# Reshaping a nanobody against a DUF2147 protein

The target was a DUF2147 domain-containing protein from Hyphomicrobiales.

Target sequence: MIRRVFGAALAAGLMTASMAAAASPDGKWLTESGKTQVQIAPCGSNYCGTIVWQKTPSNDVKNPDAAKRSRPLVGTEMLSDLSADGDNAWKGKLYNFENGKTYTGKMELTDANTLKLSGCIMGGVICKSQTWRRTK

Starting nanobody, numbered sequentially and not by an antibody scheme: QLQLVESGGGLVQAGGSMRLSCAASGTGKVFAMGWHRQAPGKQRELVARIGNTIINYDDSVKGRFTISRDNTKNTVYLQMNSLKVEDTAVYYCAARVINVGVPGYFREYWGQGTQVTVSS

Predicted structure:
Amino acid sequence: MIRRVFGAALAAGLMTASMAAAASPDGKWLTESGKTQVQIAPCGSNYCGTIVWQKTPSNDVKNPDAAKRSRPLVGTEMLSDLSADGDNAWKGKLYNFENGKTYTGKMELTDANTLKLSGCIMGGVICKSQTWRRTK
Amino acid sequence: QLQLVESGGGLVQAGGSMRLSCAASGTGKVFAMGWHRQAPGKQRELVARIGNTIINYDDSVKGRFTISRDNTKNTVYLQMNSLKVEDTAVYYCAARVINVGVPGYFREYWGQGTQVTVSS
């Protein structure tokens, strides 16, 4: 009697688990200047980044909304709406508290502990970038 | 420590409206609050979140639900309109709190949940 039942469906589950653990911007990051730490975490299906520490605590004095200018920068969402844009890359909004402007930009993990952030204005003519490092 | 107290749940007919409230009390700076829900047999999912600069909605509730916050009371509200039977779930309040220090970080706290039941 040949009853061969192939439970061959069991092999598929192993492959999906390993890719989910590979790269995440989740965690705490030190800005290039060393003066600010930003904690990146999910905010729905996207990522957001919140200022959680400053070397010199200060307020959001350049905010275009006058009602927000007396608020501490700690607690301000500096990165928002960071959606996936390829492997280890995201696109979203970057708030610059030094001038009160929000830029559209890109964030990329160049390795597990290094983020490259770049933003452009004037339709992509003028671009700036920073390198942030993962910290504890 | 932070405590979250939800209120406003209950039974409502489809097409109806309901408003949830969640008050945060305790230590730390609350910078974001939101609502998640868990229907029977399903995983907890984000419904809406309000931070200092952004608001997020799940696609299934856009145009029907509105989140708002009273920062002076650390209270978040969820206005739910045009309710559907599939909105039936336990609704949980969540808050993100910064504890200033070296190193700085934030934590997420959860309420105990409030039942919303939408009958046809």

All structures and binding outcomes described here were computed, and none was measured.

## The base of CDR3

The first variant carried Val97Thr in the binder's CDR3, and the modelled interface improved. Threonine resembles valine in shape but has a hydroxyl in place of a methyl group. Neither residue made a lasting contact with the target, so the effect was probably indirect. Binder Pro103 came to rest against target Trp53, binder Tyr105 against target Gln39, and binder Ile54 against target Glu77, while binder Gly104 lost its backbone hydrogen bond to target Lys28. This variant became the running best.

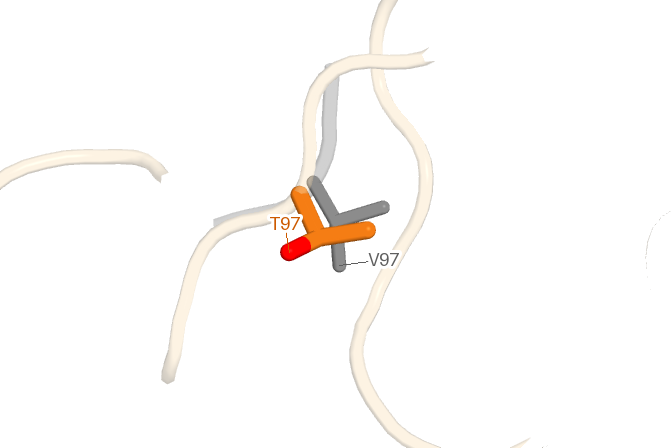
Val97Thr, with the old side chain in gray and the new in orange; target residues, blue in close-ups, are too distant to appear here. Only one of the repeated predictions is pictured each time, with dashes for its possible hydrogen bonds; the description keeps to bonds found in a majority of the models.

## CDR2, CDR1 and the surface around target Glu77

With Thr53Val in CDR2, predicted binding was much weaker. The threonine had hydrogen-bonded to target Glu77 through both its backbone and its side chain. Valine, lacking the hydroxyl, only grazed target Lys68, Arg71, Thr76 and Glu77, a polar patch that presumably offered little to a nonpolar group. The change was not kept.

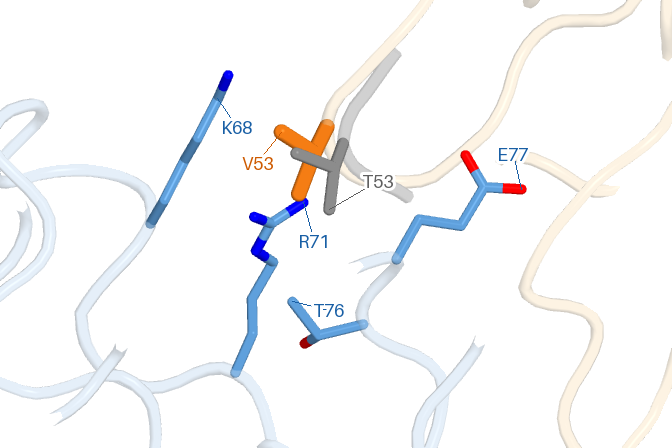
Thr53Val beside target Lys68, Arg71, Thr76 and Glu77.

The next variant, Thr53Val/Pro103Asn/Phe106Ile, combined that change with two in CDR3 and was predicted to improve binding. The nanobody shifted, and its Val53 now lay against target Tyr95, an aromatic partner better suited to valine. Binder Asn103 gave up proline's contact with target Trp53 and only brushed Lys28. Binder Ile106 lay against target Gln39 and Thr50, without phenylalanine's backbone bond to Gln39 or its contacts with Ala41 and Val52. Binder Arg49 also gained a salt bridge to target Asp81.

All three changes entered the running best. The CDR3 pair had apparently allowed an arrangement that accommodated valine, showing how a substitution's effect can depend on its companions.

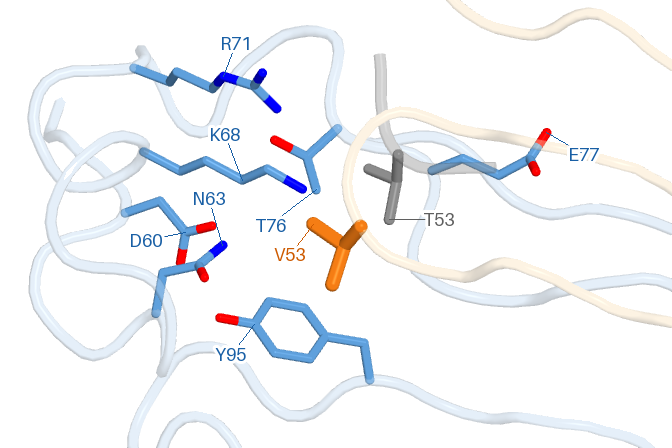
Thr53Val with surrounding target residues, including Arg71, Glu77 and Tyr95.

Phe31Lys, in CDR1, made the modelled interface deteriorate sharply. The phenylalanine ring had rested on target Thr50 and Glu77, whereas lysine scarcely reached target Gly75 and formed no salt bridge with the glutamate. Exchanging a broad ring for a flexible, charged chain probably cost more than a new hydrogen bond from binder Asn52 to target Thr76 repaid. The running best kept Phe31.

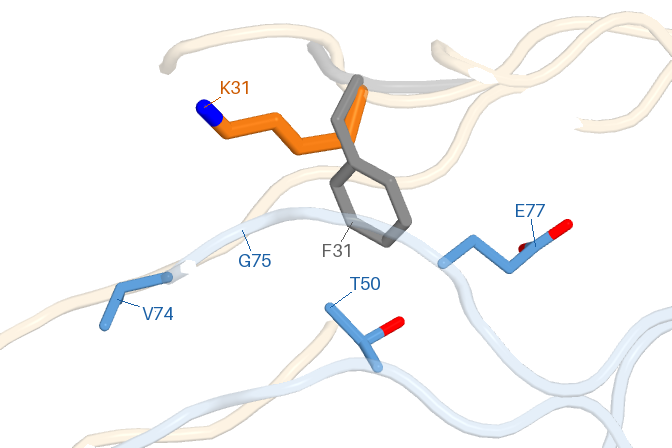
Phe31Lys near target Thr50, Val74, Gly75 and Glu77.

Lys29Thr/Phe31Tyr/Ile54Phe/Val100Pro altered all three CDRs, and predicted binding was stronger. Binder Phe54 retained isoleucine's contacts with target Ser80, Lys93 and Tyr95, lost Met78, and added Glu77 and Thr102. A flat ring plausibly suited this surface, where tyrosine and the hydrocarbon stem of lysine offer nonpolar area. Binder Tyr31 remained aromatic but moved from target Thr50 and Glu77 to Val74 and Gly75.

Binder position 29 had no stable contact before or after, and Pro100 lost valine's contact with target Val74. Elsewhere, binder Asn56 gained a hydrogen bond to target Ser80, while the salt bridge to target Asp81 disappeared. No single change could be credited, and all four were carried forward.

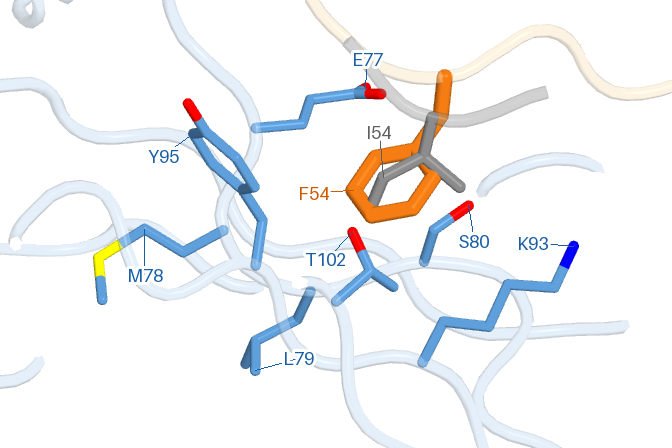
Ile54Phe among target residues including Ser80, Lys93, Tyr95 and Thr102.

Tyr31Met/Phe54Asp was predicted to impair binding severely. The variant could not be placed reliably on the target, so its contacts were unknown. It removed the binder rings that had covered target Val74 and Gly75 and the patch around target Tyr95. A short, charged aspartate seemed a poor substitute on that broad patch, although its effect could not be separated from methionine's. Both changes were dropped.

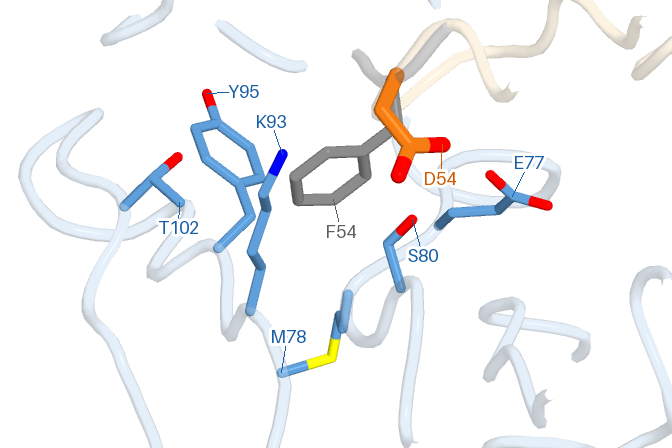
Phe54Asp, laid onto the earlier design's pose, with target Glu77, Met78, Ser80, Lys93, Tyr95 and Thr102.

## Contacts near target Pro42, Cys43 and Trp53

Arg49Met/Val102Asp, in CDR2 and CDR3, left predicted binding essentially unchanged. Binder Arg49 had lain against target Cys43 and by now formed a salt bridge with Glu77; methionine kept only a glancing contact with the cysteine. Binder Asp102 lost valine's contact with target Trp53. New interactions may have compensated, including binder Tyr31 against target Thr50 and a backbone hydrogen bond from binder Asn52 to target Glu77. The running best stayed as it was.

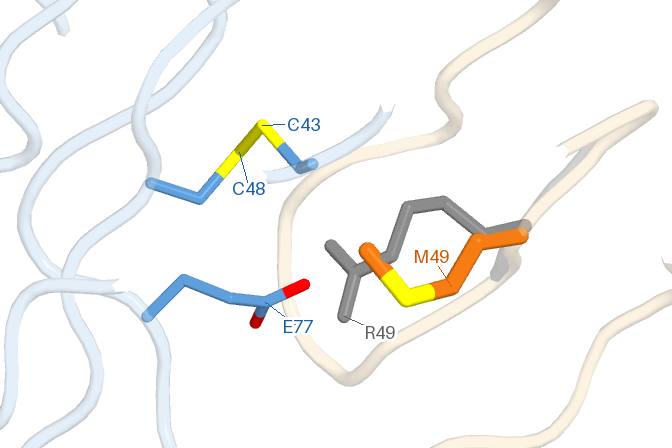
Arg49Met beside target Cys43, Cys48 and Glu77.

For Tyr31Phe/Arg96Gly/Ile106Val, in CDR1 and CDR3, predicted binding was far weaker. No dependable arrangement of the complex emerged. In the running best, binder Arg96 had hydrogen-bonded to the backbone of target Pro42, and binder Ile106 had engaged target Gln39. Glycine has no side chain to make arginine's bond and may also have loosened CDR3. That made it a plausible cause, but the trimming at positions 31 and 106 could have contributed. The variant was set aside.

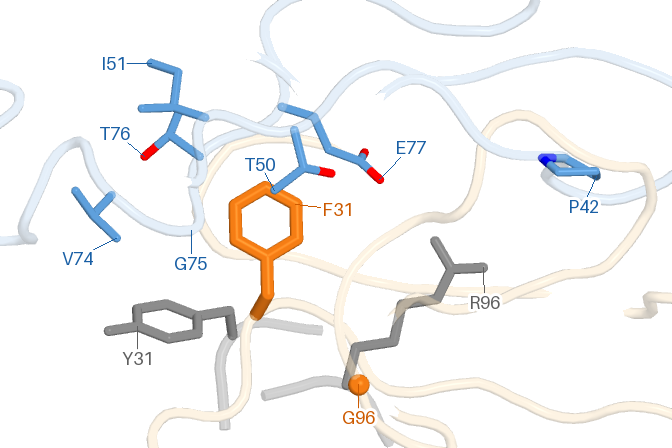
Tyr31Phe and Arg96Gly, laid onto the earlier design's pose, with target residues including Pro42, Thr50, Val74 and Gly75.

Tyr31Lys/Val53Asn/Ile98Tyr/Val102Gln, spread across the CDRs, was predicted to impair binding greatly. Its placement was too uncertain for contacts to be assigned. Polar or charged side chains replaced those that had rested on target Val74, Gly75, Tyr95 and Trp53, and a bulky tyrosine replaced binder Ile98 beside target Val52. Lysine at position 31 had already been unfavorable alone, though here the loss could have had several sources. None of the changes was retained.

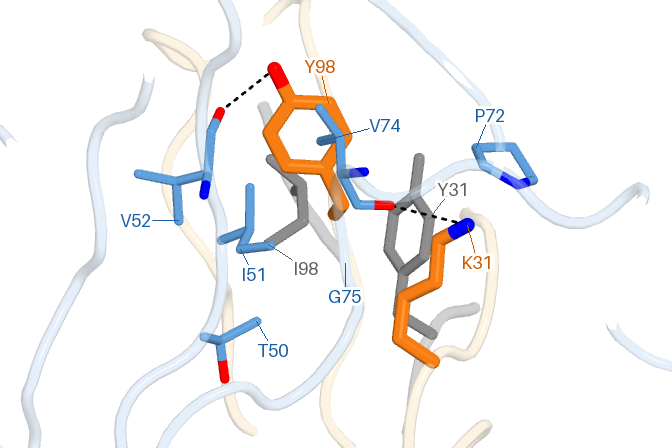
Ile98Tyr and Tyr31Lys near target residues including Thr50, Val52, Val74 and Gly75.

## The CDR3 tip and the CDR2 flank

With Asn56Ser/Val102Pro, the modelled interface improved. In CDR2, the shorter Ser56 preserved asparagine's hydrogen bonds to target Ser80 and Asp81. In CDR3, Pro102 stayed against target Trp53 and added a backbone hydrogen bond to target Lys28, while binder Gly101 bonded backbone to backbone with target Val52. Proline restricts the main chain and may have held the loop in a suitable shape, although neither change was tested alone. Both joined the running best.

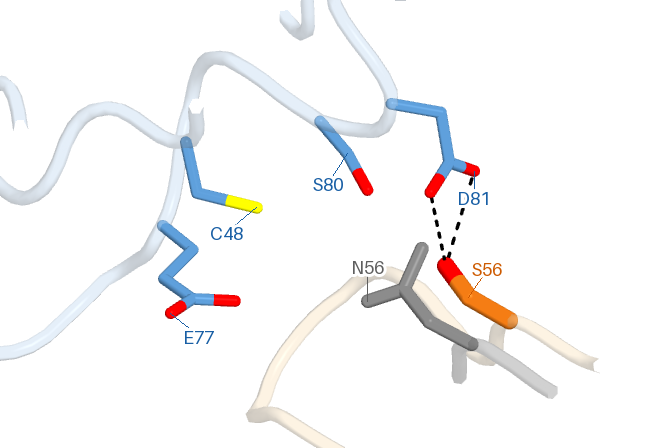
Asn56Ser with target Cys48, Glu77, Ser80 and Asp81.

Asn52Asp/Arg96Trp/Gly101Ile/Ile106Pro gave much weaker predicted binding. The model found no convincing placement for it. Binder Asn52, Arg96 and Gly101 had hydrogen-bonded to target Arg71, Pro42 and Val52, respectively, and binder Ile106 had touched target Gln39. Tryptophan lacks arginine's flexible reach, and both replacing glycine and introducing proline limit backbone shapes, so CDR3 may have been distorted. The running best was unchanged.

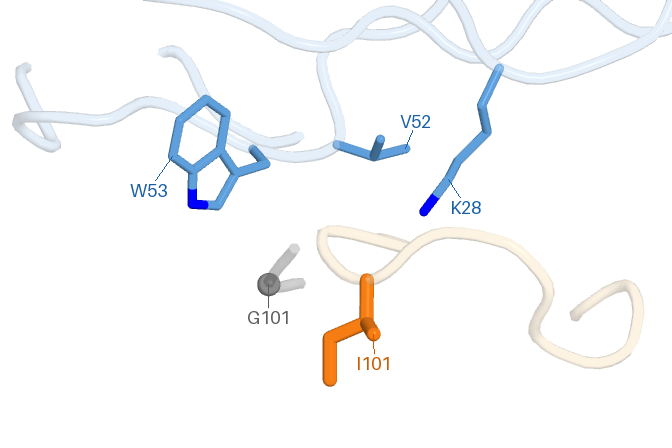
Gly101Ile, laid onto the earlier design's pose, beside target Lys28, Val52 and Trp53.

Under Phe54Tyr/Asn103Asp/Gly104Asp, the modelled interface deteriorated markedly. Binder Tyr54 hydrogen-bonded to the backbone of target Tyr95 but lost phenylalanine's close fit against Met78, Tyr95 and Thr102. Neither new aspartate formed a salt bridge with target Lys28. Instead, the backbone bonds from binder positions 102 and 104 to that lysine vanished, as did the bond from binder Gly101 to target Val52. Loop geometry seemed to matter more here than complementary charge, and the variant was discarded.

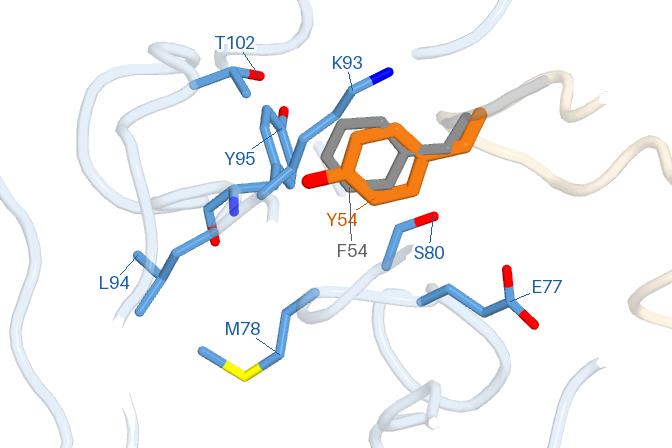
Phe54Tyr among target residues including Met78, Ser80, Lys93 and Tyr95.

The combination Phe54Tyr/Ser56Arg/Ile98Leu/Asn103Glu was predicted to weaken binding drastically. Without a trustworthy structure, contacts could not explain the result. Arginine might have been too long for the site where binder Ser56 met target Ser80 and Asp81. However, this variant also shared Tyr54 and an acidic residue 103 with the preceding one, and it altered the branching of the side chain against target Val52. It was not carried forward.

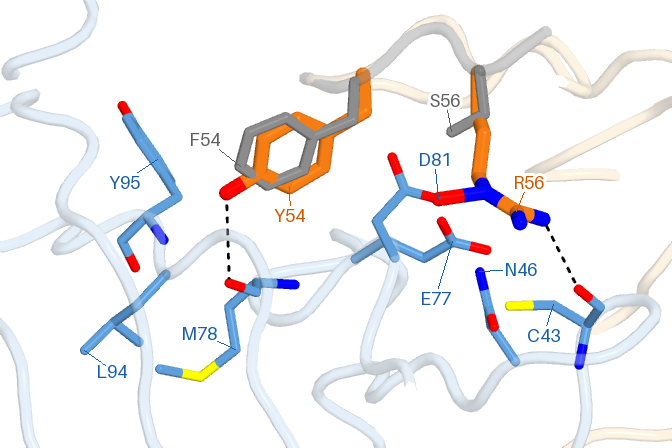
Phe54Tyr and Ser56Arg with target residues including Glu77, Met78, Asp81 and Tyr95.

## Around target Gln39, Thr50 and Glu77

Ala32Pro/Ile98Val/Ile106Val/Arg107Ala, in CDR1 and CDR3, made predicted binding weaker. Binder Pro32 pressed against target Glu77, which alanine had only skimmed. Binder Val98 added target Val74 and Gly75 to the Val52 contact, and binder Val106 added target Thr50 and a backbone bond to Gln39. Position 107 had no persistent contact in either form. Against these gains, binder Tyr31 lost its hold on target Thr50, Gly75 and Glu77, perhaps displaced by the adjacent proline. That loss may have outweighed the rest, and the changes were dropped.

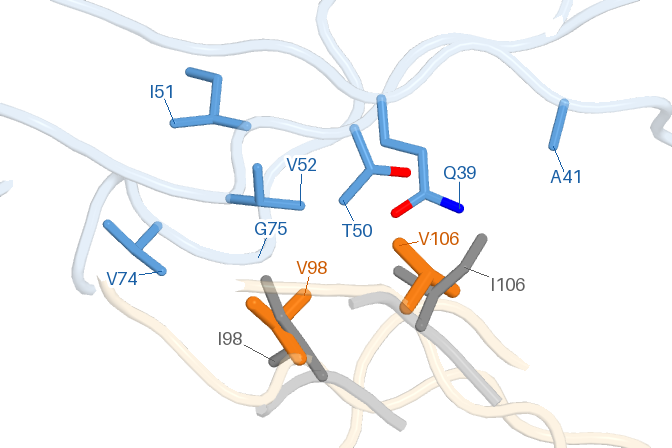
Ile98Val and Ile106Val near target residues including Gln39, Thr50, Val52, Val74 and Gly75.

With Arg49Tyr/Tyr105Glu, in CDR2 and CDR3, the modelled interface deteriorated greatly. Binder Tyr49 lay against target Glu77, replacing the salt bridge with a hydrogen bond, and lost target Cys43. Binder position 105 only grazed target Gln39 before and after. The Met49 variant had lost the same salt bridge without penalty, so that loss alone was an unlikely explanation. Wider rearrangement may have mattered: although CDR2 gained hydrogen bonds, binder Tyr31, Phe54 and Gly101 parted from target Glu77, Met78 and Val52, respectively. Neither change was kept.

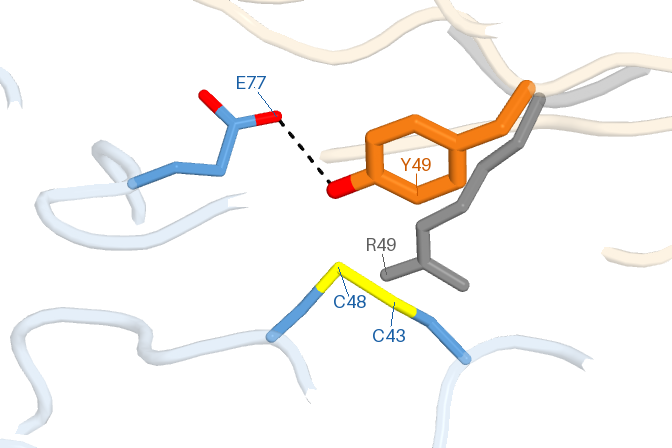
Arg49Tyr beside target Cys43, Cys48 and Glu77.

Tyr31Phe/Gly104Phe was predicted to impair binding. Without the hydroxyl, binder Phe31 still covered target Thr50 and Gly75 but no longer Glu77. Binder Phe104 settled against target Val52 and Trp53, while the backbone bonds from CDR3 to target Lys28 and Val52 disappeared and binder Pro102 left the tryptophan. The new ring may have displaced a better-fitting loop, though the two changes were not separated. The running best stood.

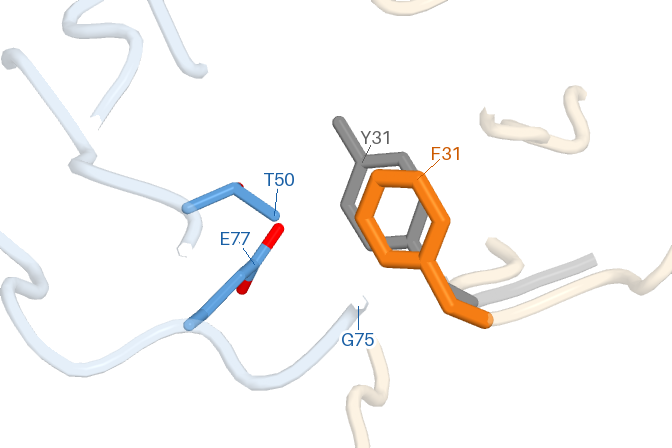
Tyr31Phe with target Thr50, Gly75 and Glu77.

## The whole interface

The best design overall was the one completed by Asn56Ser/Val102Pro. It also carried Val97Thr, Thr53Val/Pro103Asn/Phe106Ile and Lys29Thr/Phe31Tyr/Ile54Phe/Val100Pro. Its predicted binding was far stronger than the starting nanobody's, and its interface was modelled with confidence.

Final sequence: QLQLVESGGGLVQAGGSMRLSCAASGTGTVYAMGWHRQAPGKQRELVARIGNVFISYDDSVKGRFTISRDNTKNTVYLQMNSLKVEDTAVYYCAARTINPGPNGYIREYWGQGTQVTVSS

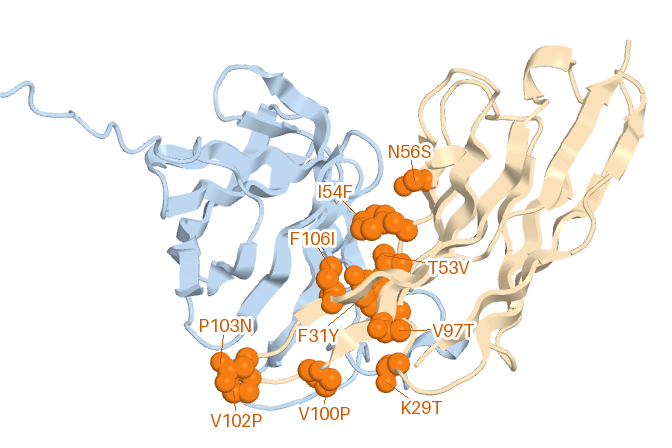
The final complex, with the target in pale blue, the binder in pale orange, and side chains that differ from the start as orange spheres.

In CDR1 and CDR2, the predictions favored aromatic side chains at binder positions 31 and 54: tyrosine against target Thr50, Gly75 and Glu77, and phenylalanine across target Met78, Ser80, Lys93, Tyr95 and Thr102. A small polar residue at binder position 56 suited target Ser80 and Asp81. Binder Val53 suited target Tyr95, but was favored only with the accompanying CDR3 changes. Binder Arg49 paired with target Glu77, although one variant managed about as well without it.

In CDR3, the favored design had Arg96 reaching the backbone of target Pro42, and aliphatic Ile98 and Ile106 against target Val52 and Gln39. Binder Gly101, Pro102 and Gly104 presented their backbones to target Val52 and Lys28, with the proline resting on target Trp53.

The clearest substitution to avoid, by these predictions, was lysine at binder position 31. Variants that replaced Arg96, enlarged Gly101 or Gly104, put proline at 32, or put aspartate or tyrosine at 54 were also disfavored, although each carried other changes. Overall, the predictions favored keeping the aromatic contacts and the CDR3 backbone bonds over adding bulk or seemingly complementary charges.